# Fitting a nanobody to a bacterial plasmid stabilization protein

A phenylalanine on a β-strand, flanked by leucines from the strand and nearby helices, marked this site on the target, a bacterial plasmid stabilization protein.

Target sequence: MTYQLQFTDIALANLKKYPVKDQSLILGKTEQLADQPLQKSNVKRLVDFDVSYRLRAGNYRIFFERDDTLKIIDIIDILPRDRAYQRNR

Starting nanobody: DVQLVESGGGLVQPGGSLRLSCAASGRTSHIFAVGWFRQAPGKEREFVVAINLVDLTKDAVSLEGRFTISRDNAKNTVYLQINSLRPEDTAVYYCASSNRVSPGFLEEESLYNYWGQGTLVTVSS

Modelled complex:
Amino acid sequence: MTYQLQFTDIALANLKKYPVKDQSLILGKTEQLADQPLQKSNVKRLVDFDVSYRLRAGNYRIFFERDDTLKIIDIIDILPRDRAYQRNR
Amino acid sequence: DVQLVESGGGLVQPGGSLRLSCAASGRTSHIFAVGWFRQAPGKEREFVVAINLVDLTKDAVSLEGRFTISRDNAKNTVYLQINSLRPEDTAVYYCASSNRVSPGFLEEESLYNYWGQGTLVTVSS
Repeated sequence: MTYQLQFTDIALANLKKYPVKDQSLILGKTEQLADQPLQKSNVKRLVDFDVSYRLRAGNYRIFFERDDTLKIIDIIDILPRDRAYQRNR
Repeated sequence: DVQLVESGGGLVQPGGSLRLSCAASGRTSHIFAVGWFRQAPGKEREFVVAINLVDLTKDAVSLEGRFTISRDNAKNTVYLQINSLRPEDTAVYYCASSNRVSPGFLEEESLYNYWGQGTLVTVSS
């Protein structure tokens, strides 16, 4: 079942900064996630974070929320791997 | 659902310039790409230019850079600037939007699931 994607302003601002090849990879992974929202591949449920899920996309980490009632994938932030550990709150 | 309304068409002289507007309403947070297409009399509709959610643009090579797309997110409006107008640019111009993030296919009509009704541009000969 396909969920509806949405992106926060912060996620879009960060995505714009990355090379176009990486933008394409990341966007492709978000589309795959929306098409298979319950996938466990490359998805980690986060504990003690301000965001519930993380999706691996090459050298990037995609932080997202999932609303199964409204069928929404909300892309909260997109960070390079080395900056992903700085996201806690 | 998304509604798109084009404006700014009219009669112009060769060599002139024109700016078309595409105002979006409805579920505008679900717009991930906007494209401009045109249909000249007796011809099939063709791709002109598009912009995605991170401002990456794609334009039709045959139009030689005379067509420039821009976006004003505060107004939910996308613009098409047409420069150095020629009689062969006479067409109905359509704006279209997509709720898909498939950036490798911005020129494909099938990407776009909401369409405006079009605005006529006539370039005098």

All structures and outcomes here were predicted rather than measured, so real binding may differ. Numbering is sequential along each chain and follows no antibody scheme. Each candidate was made from the best design so far, called the parent, and compared with it.

## CDR2 and CDR3 along the helices

The first candidate combined V101I and S102L in CDR3. The binder's Val101 had nestled among target Leu5, Phe7, Leu27 and Glu31, while Ser102 hydrogen-bonded to that glutamate. The model rated the pair far less likely to bind, and it was dropped. No reliable pose emerged, so the added bulk and the missing hydroxyl were both only suspects.

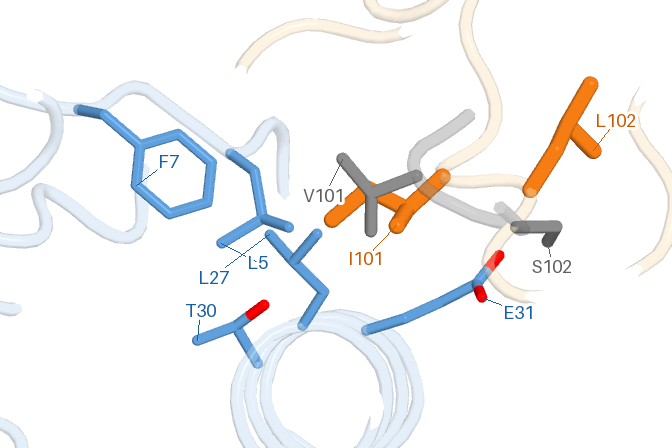
V101I and S102L near target Leu5, Phe7, Leu27 and Glu31, with old side chains gray, new ones orange and target residues blue. Here and below, any dashes link polar atoms that lie close in one sampled model; some don't hold up in repeat predictions, and the text doesn't count them.

Next came L53K with R100S. Leu53 in CDR2 had rested on target Phe7, Leu12 and Leu27, and Arg100 in CDR3 had formed a salt bridge with target Glu31. Predicted binding became far less likely, so the parent stayed. The nanobody could not be placed with confidence, perhaps because a charge faced a greasy patch, a salt bridge was gone, or both.

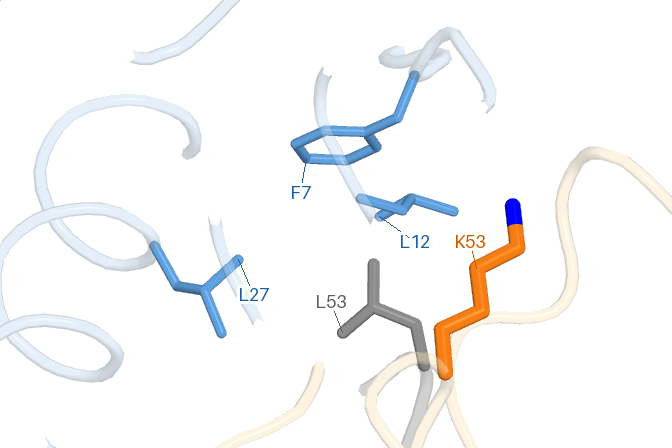
L53K laid onto the parent's pose, with target Phe7, Leu12 and Leu27.

L56I altered a CDR2 leucine that leaned on target Val20. This candidate was less likely to bind, by the model, and was set aside. Isoleucine only grazed target Val20 and Gln23, possibly because branching nearer the backbone left less bulk within reach of the helix.

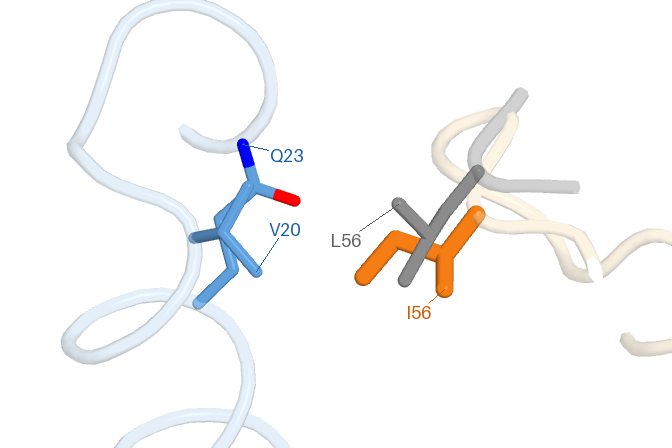
L56I beside target Val20 and Gln23.

V101L and P103V changed both the valine facing target Leu5, Phe7, Leu27 and Glu31 and the proline lying against target Ser24. They were discarded as far less likely to bind in the prediction. Leu101 gained a backbone hydrogen bond to Glu31 but left Leu5, Val103 found no lasting partner, and the binder's Phe32 came off Phe7. A larger side chain and a less constrained loop may have reseated CDR3.

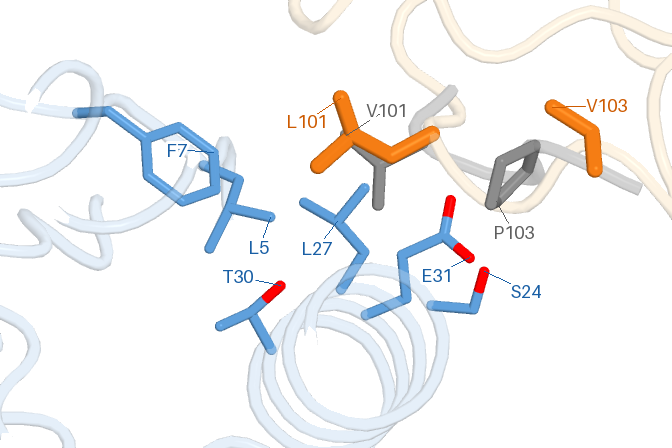
V101L and P103V with target Leu5, Phe7, Ser24, Leu27 and Glu31.

## The strand and the patch around Phe7

In CDR1, H30F replaced a histidine lying against Gln4 on the target's strand. The modelled chance of binding hardly moved, and histidine stayed. Phenylalanine touched target Leu5 as well as Gln4, but one flat ring apparently served about as well as the other here.

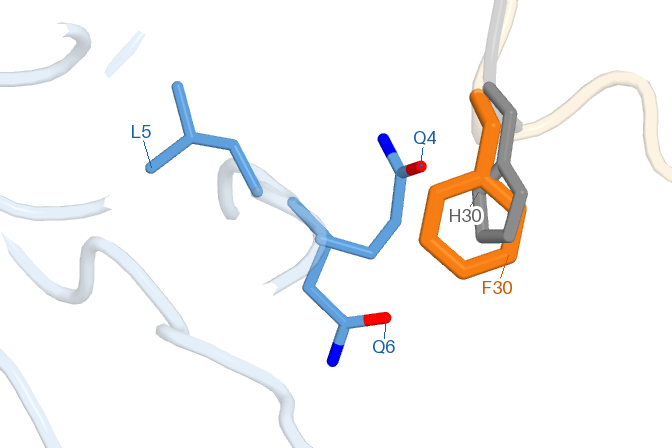
H30F beside target Gln4, Leu5 and Gln6.

L53M exchanged the binder leucine on target Phe7, Leu12 and Leu27 for another hydrophobic residue. By the model, binding was far less likely, and leucine was retained. Methionine touched the same residues, so the contacts did not explain the drop.

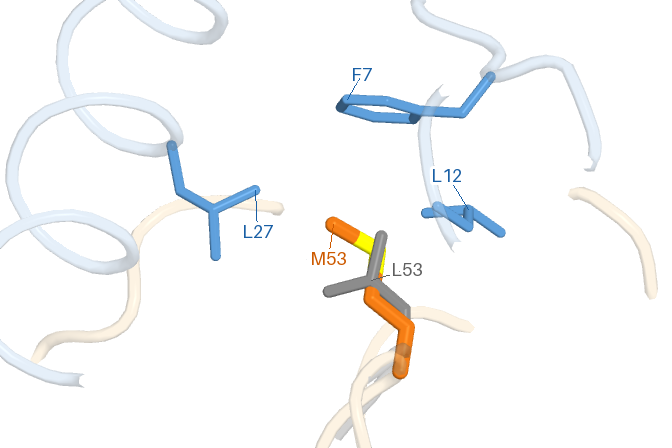
L53M with target Phe7, Leu12 and Leu27.

L53D and V54E put acids at that same position and at its neighbor, which had lain against target Leu15 and Lys16. The pair came out far less likely to bind and was rejected, with the model offering no trustworthy pose. Stripping water from carboxylates against a largely nonpolar surface probably cost more than any attraction to Lys16 could repay.

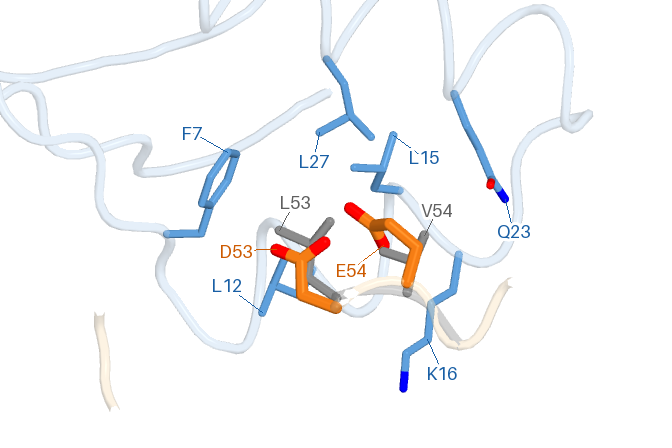
L53D and V54E laid onto the parent's pose, with target Phe7, Leu12, Leu15, Lys16 and Leu27.

V101L then appeared alone, enlarging the CDR3 valine among target Leu5, Phe7, Leu27 and Glu31. The model judged it less likely to bind, so valine remained. Leucine kept those partners and added a backbone hydrogen bond to Glu31, while binder His30 gained a hydrogen bond to target Gln4. However, binder Phe32 again lost Phe7, suggesting that the larger residue crowded its surroundings.

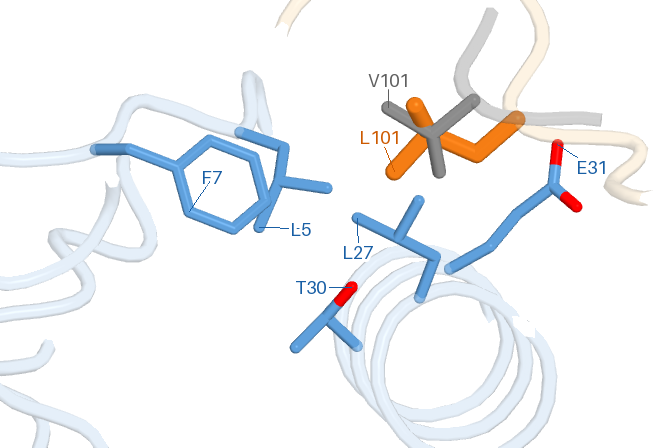
V101L among target Leu5, Phe7, Leu27 and Glu31.

D55G removed a CDR2 aspartate that lay against target Lys16 and formed a salt bridge with it. Binding was predicted to be less likely, and the parent stood. Glycine made no consistent contact, and binder Val101 slipped off target Phe7. The charge pair had plausibly helped position the loop, which glycine may also have loosened.

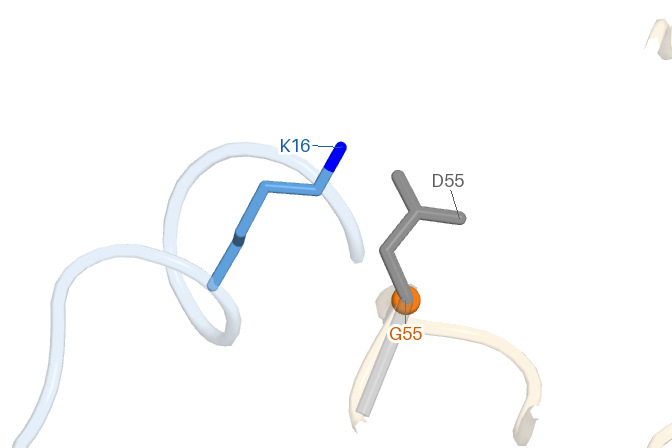
D55G beside target Lys16.

F32N put a small amide in place of the CDR1 ring that covered target Leu5 and Phe7. This candidate was far more likely to bind, by the model, and became the parent. Asn32 hydrogen-bonded to the backbone of Leu5, and further hydrogen bonds joined the binder's His30 backbone to target Gln4 and binder Asn99 to the target's Tyr3 backbone. The smaller residue probably let the loops settle against the strand's polar groups. That seemingly outweighed binder Leu53 leaving target Leu27 and framework Arg71 approaching the like charge of target Lys16.

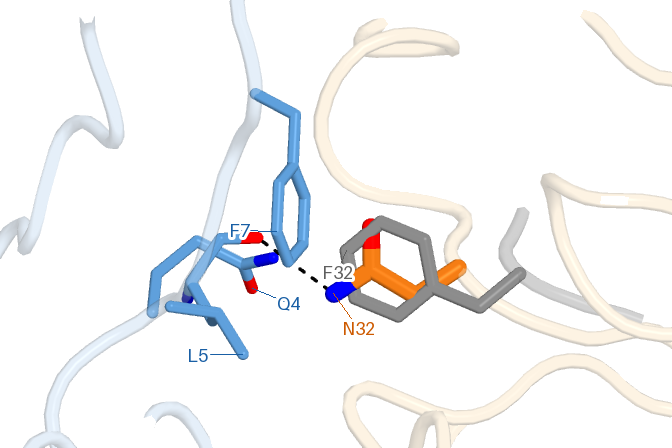
F32N with target Gln4, Leu5 and Phe7.

## The strand edge and neighboring helices

With Asn32 in place, S29R lengthened a CDR1 serine that only brushed target Leu5 and Gln6. The prediction left binding about as likely as before, and serine was kept. Arginine merely skimmed Gln6, and binder Asn99 lost its hydrogen bonds to target Tyr3 and Gln4. The new charge presumably stayed mostly in water.

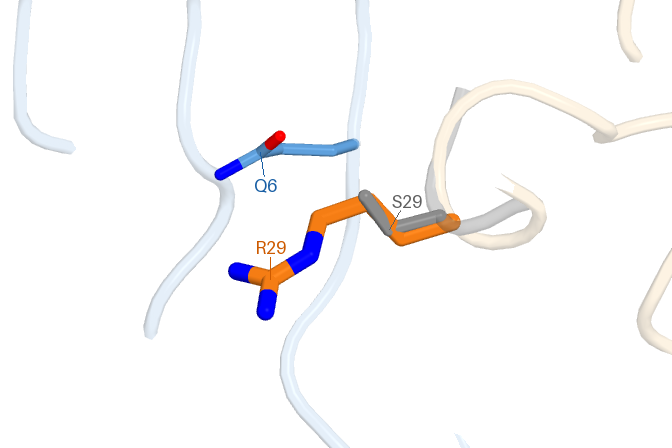
S29R beside target Gln6.

V101P replaced the valine that touched target Leu5, Phe7, Leu27 and Glu31, and whose backbone now hydrogen-bonded to Glu31. The model found it about equally likely to bind, leaving the parent unchanged. Proline held only Leu5 and Leu27, and some hydrogen bonds to the strand disappeared. In possible compensation, binder Asn32 reached target Phe7, and His30 met target Gln6 and Ile72.

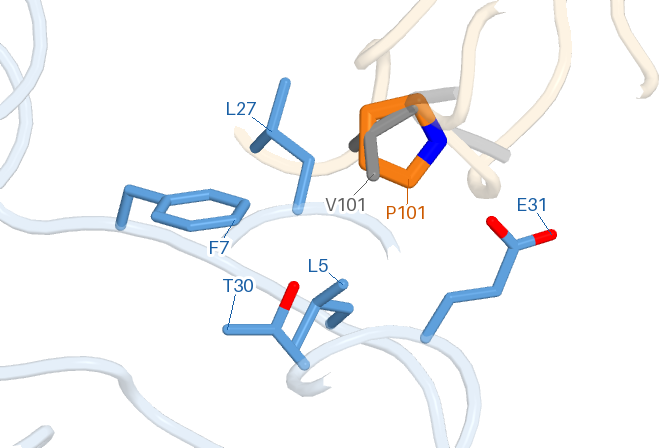
V101P among target Leu5, Phe7, Leu27 and Glu31.

N32L came with F105K. Binder Asn32 had bonded to the target's Leu5 backbone, and Phe105 in CDR3 had rested on target Glu31. Together the mutations made modelled binding less likely, and neither was kept. Leu32 covered Leu5 and Phe7, Lys105 found no stable contact, and hydrogen bonds along the strand were lost, although binder Arg100 regained its salt bridge to Glu31. Leucine's inability to hydrogen-bond through its side chain was a plausible cause, but the lysine could have contributed.

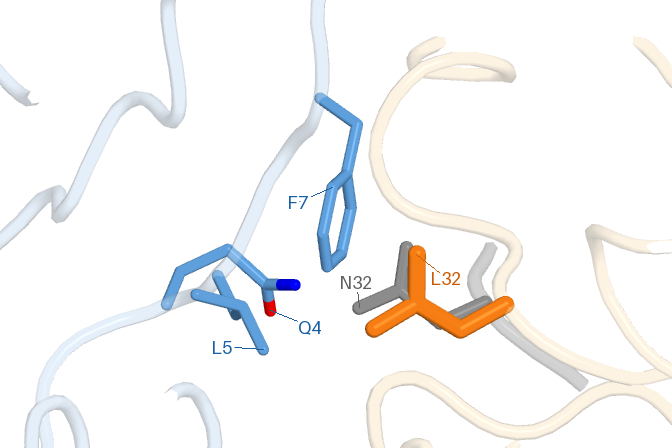
N32L with target Gln4, Leu5 and Phe7.

Another candidate paired V54L with S102G. Val54 had touched target Leu15 and Lys16, while Ser102 held target Glu31 through both backbone and hydroxyl. Far less likely to bind in the model, it went no further. Leu54 additionally reached target Gln23 and Leu27, but Gly102 kept only the backbone bond, and binder Phe105 left Glu31. Either the missing hydroxyl or crowding by leucine could have been responsible.

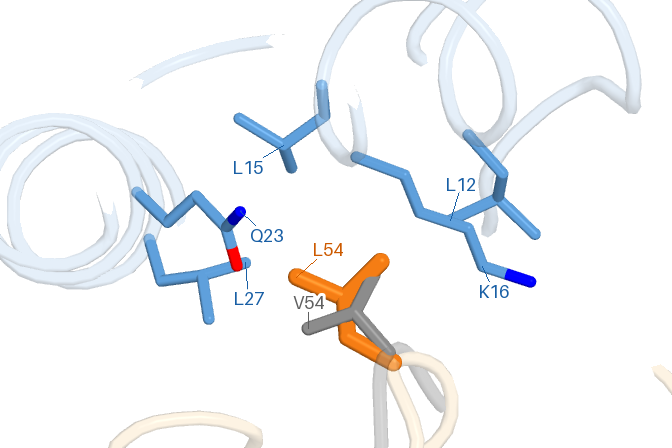
V54L with target Leu15, Lys16, Gln23 and Leu27.

H30Y and L53M changed the histidine that touched and backbone-bonded to target Gln4, and the leucine on target Phe7 and Leu12. The computed likelihood of binding was essentially level, so the parent stayed. Tyr30 lay on Gln4 without the hydrogen bond, and Met53 kept leucine's partners. Given methionine's earlier cost, either the Asn32 parent was more forgiving or tyrosine offset a penalty.

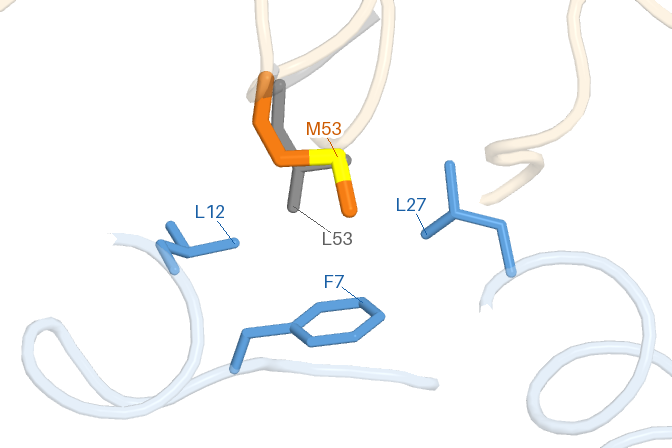
L53M beside target Phe7, Leu12 and Leu27.

## The flanks, from Gln4 to Glu31

H30F was next combined with L56M. Binder His30 had engaged target Gln4, and Leu56 had leaned on target Val20. The model called this candidate more likely to bind, and both mutations were carried forward. Phe30 spread across target Gln4, Gln6 and Ile72, Met56 shifted to target Gln23 and Leu27, and binder Ser29 hydrogen-bonded to Gln6, though Asn99 lost its bonds to Tyr3 and Gln4. Broader packing probably helped. H30F alone had been neutral in a different parent, so neither mutation could take sole credit.

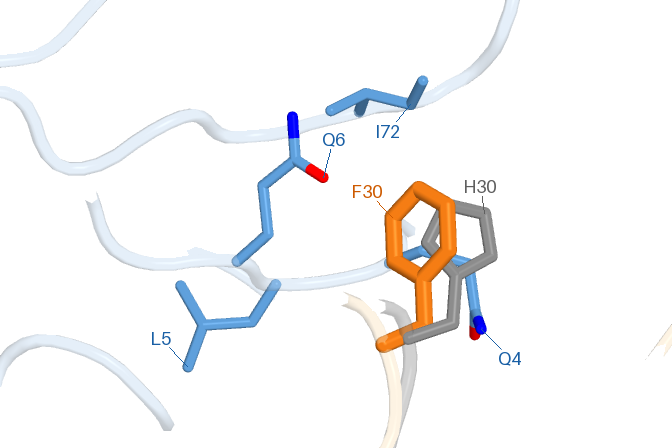
H30F with target Gln4, Leu5, Gln6 and Ile72.

F105Y added a hydroxyl to the CDR3 ring resting on target Glu31. Predicted binding was about as likely either way, and phenylalanine stayed. Tyrosine made the same contact, so its hydroxyl apparently found nothing useful to do.

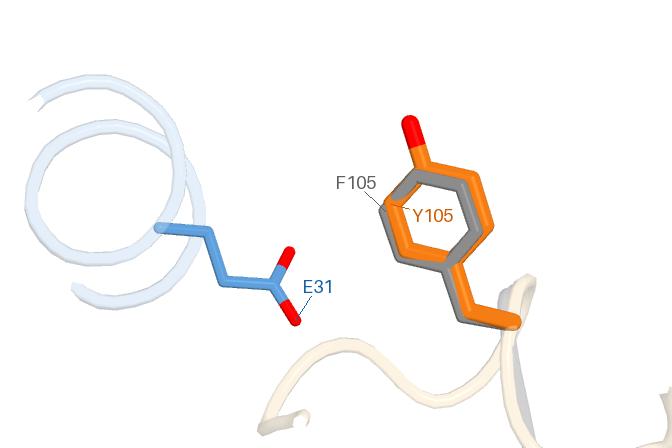
F105Y beside target Glu31.

F30M and N32Y replaced the CDR1 ring spanning target Gln4, Gln6 and Ile72 and the asparagine bonded to the target's Leu5 backbone. The result was far less likely to bind, by the model, and was dropped. Met30 kept only Gln4, while Tyr32 touched Leu5 and hydrogen-bonded to the backbone of Leu5 and Gln6. Elsewhere, binder Ser29, Met56 and Asn99 lost contacts. Tyrosine's bulk may have displaced the loops despite its bonds, or the ring at position 30 may have been missed.

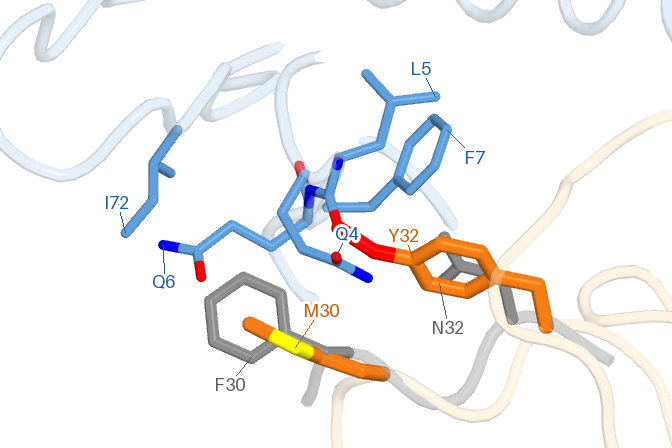
F30M and N32Y with target Gln4, Leu5, Gln6, Phe7 and Ile72.

S102T added a methyl group to the CDR3 serine whose backbone and hydroxyl both bonded to target Glu31. The model saw little difference in the chance of binding, and serine remained. Threonine preserved those bonds, suggesting room for a slightly larger residue that still offered a hydroxyl.

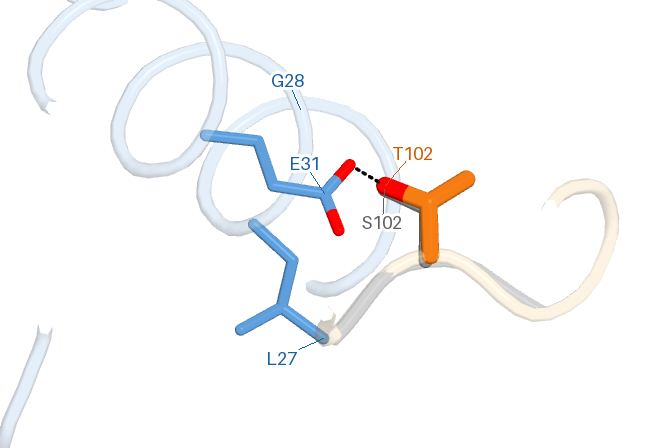
S102T with target Leu27, Gly28 and Glu31.

## The interface as a whole

The best design carried H30F, F32N and L56M. It had a confidently predicted interface and was far more likely to bind than the starting nanobody, by the model.

Final sequence: DVQLVESGGGLVQPGGSLRLSCAASGRTSFINAVGWFRQAPGKEREFVVAINLVDMTKDAVSLEGRFTISRDNAKNTVYLQINSLRPEDTAVYYCASSNRVSPGFLEEESLYNYWGQGTLVTVSS

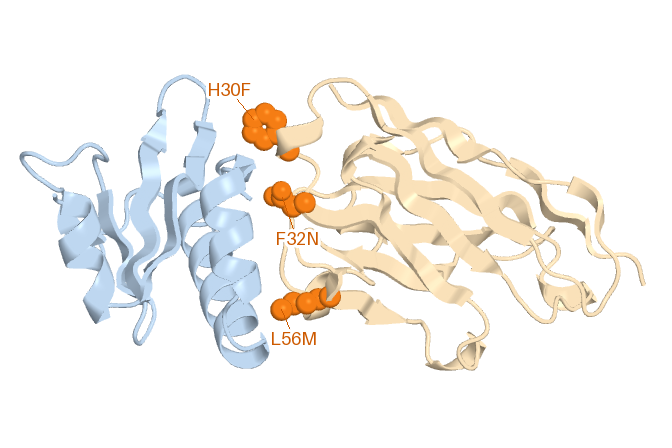
The final complex, with the target pale blue, the binder pale orange and the side chains changed by H30F, F32N and L56M as orange spheres.

Along the target's strand, the predictions favored a small hydrogen-bonding residue facing the Leu5 backbone. Asparagine at binder position 32 gave the only gain traceable to a single mutation, and designs with phenylalanine, leucine or tyrosine there did worse, although the last two carried other changes. Binder Asn99 bonded to the same backbone, and an aromatic ring at position 30 covered target Gln4, Gln6 and Ile72.

Around target Phe7 and the helices, the model favored modestly sized nonpolar side chains: leucine at binder position 53, valine at 54, and valine or proline at 101. Methionine at 56, alongside Phe30, extended that packing. At the polar margins, it favored aspartate at 55, which had originally paired with target Lys16, and serine or threonine at 102 and an aromatic ring at 105 against target Glu31. Binder Arg100 ended up paired with target Asp35.

The predictions argued against leucine at 101, isoleucine at 56 and glycine at 55, and made methionine at 53 a risk. Paired mutations also warned against charges at 53 and 54 and against removing the hydroxyl at 102. Extra contacts from a larger side chain were no guarantee of better predicted binding, since they often came with losses elsewhere.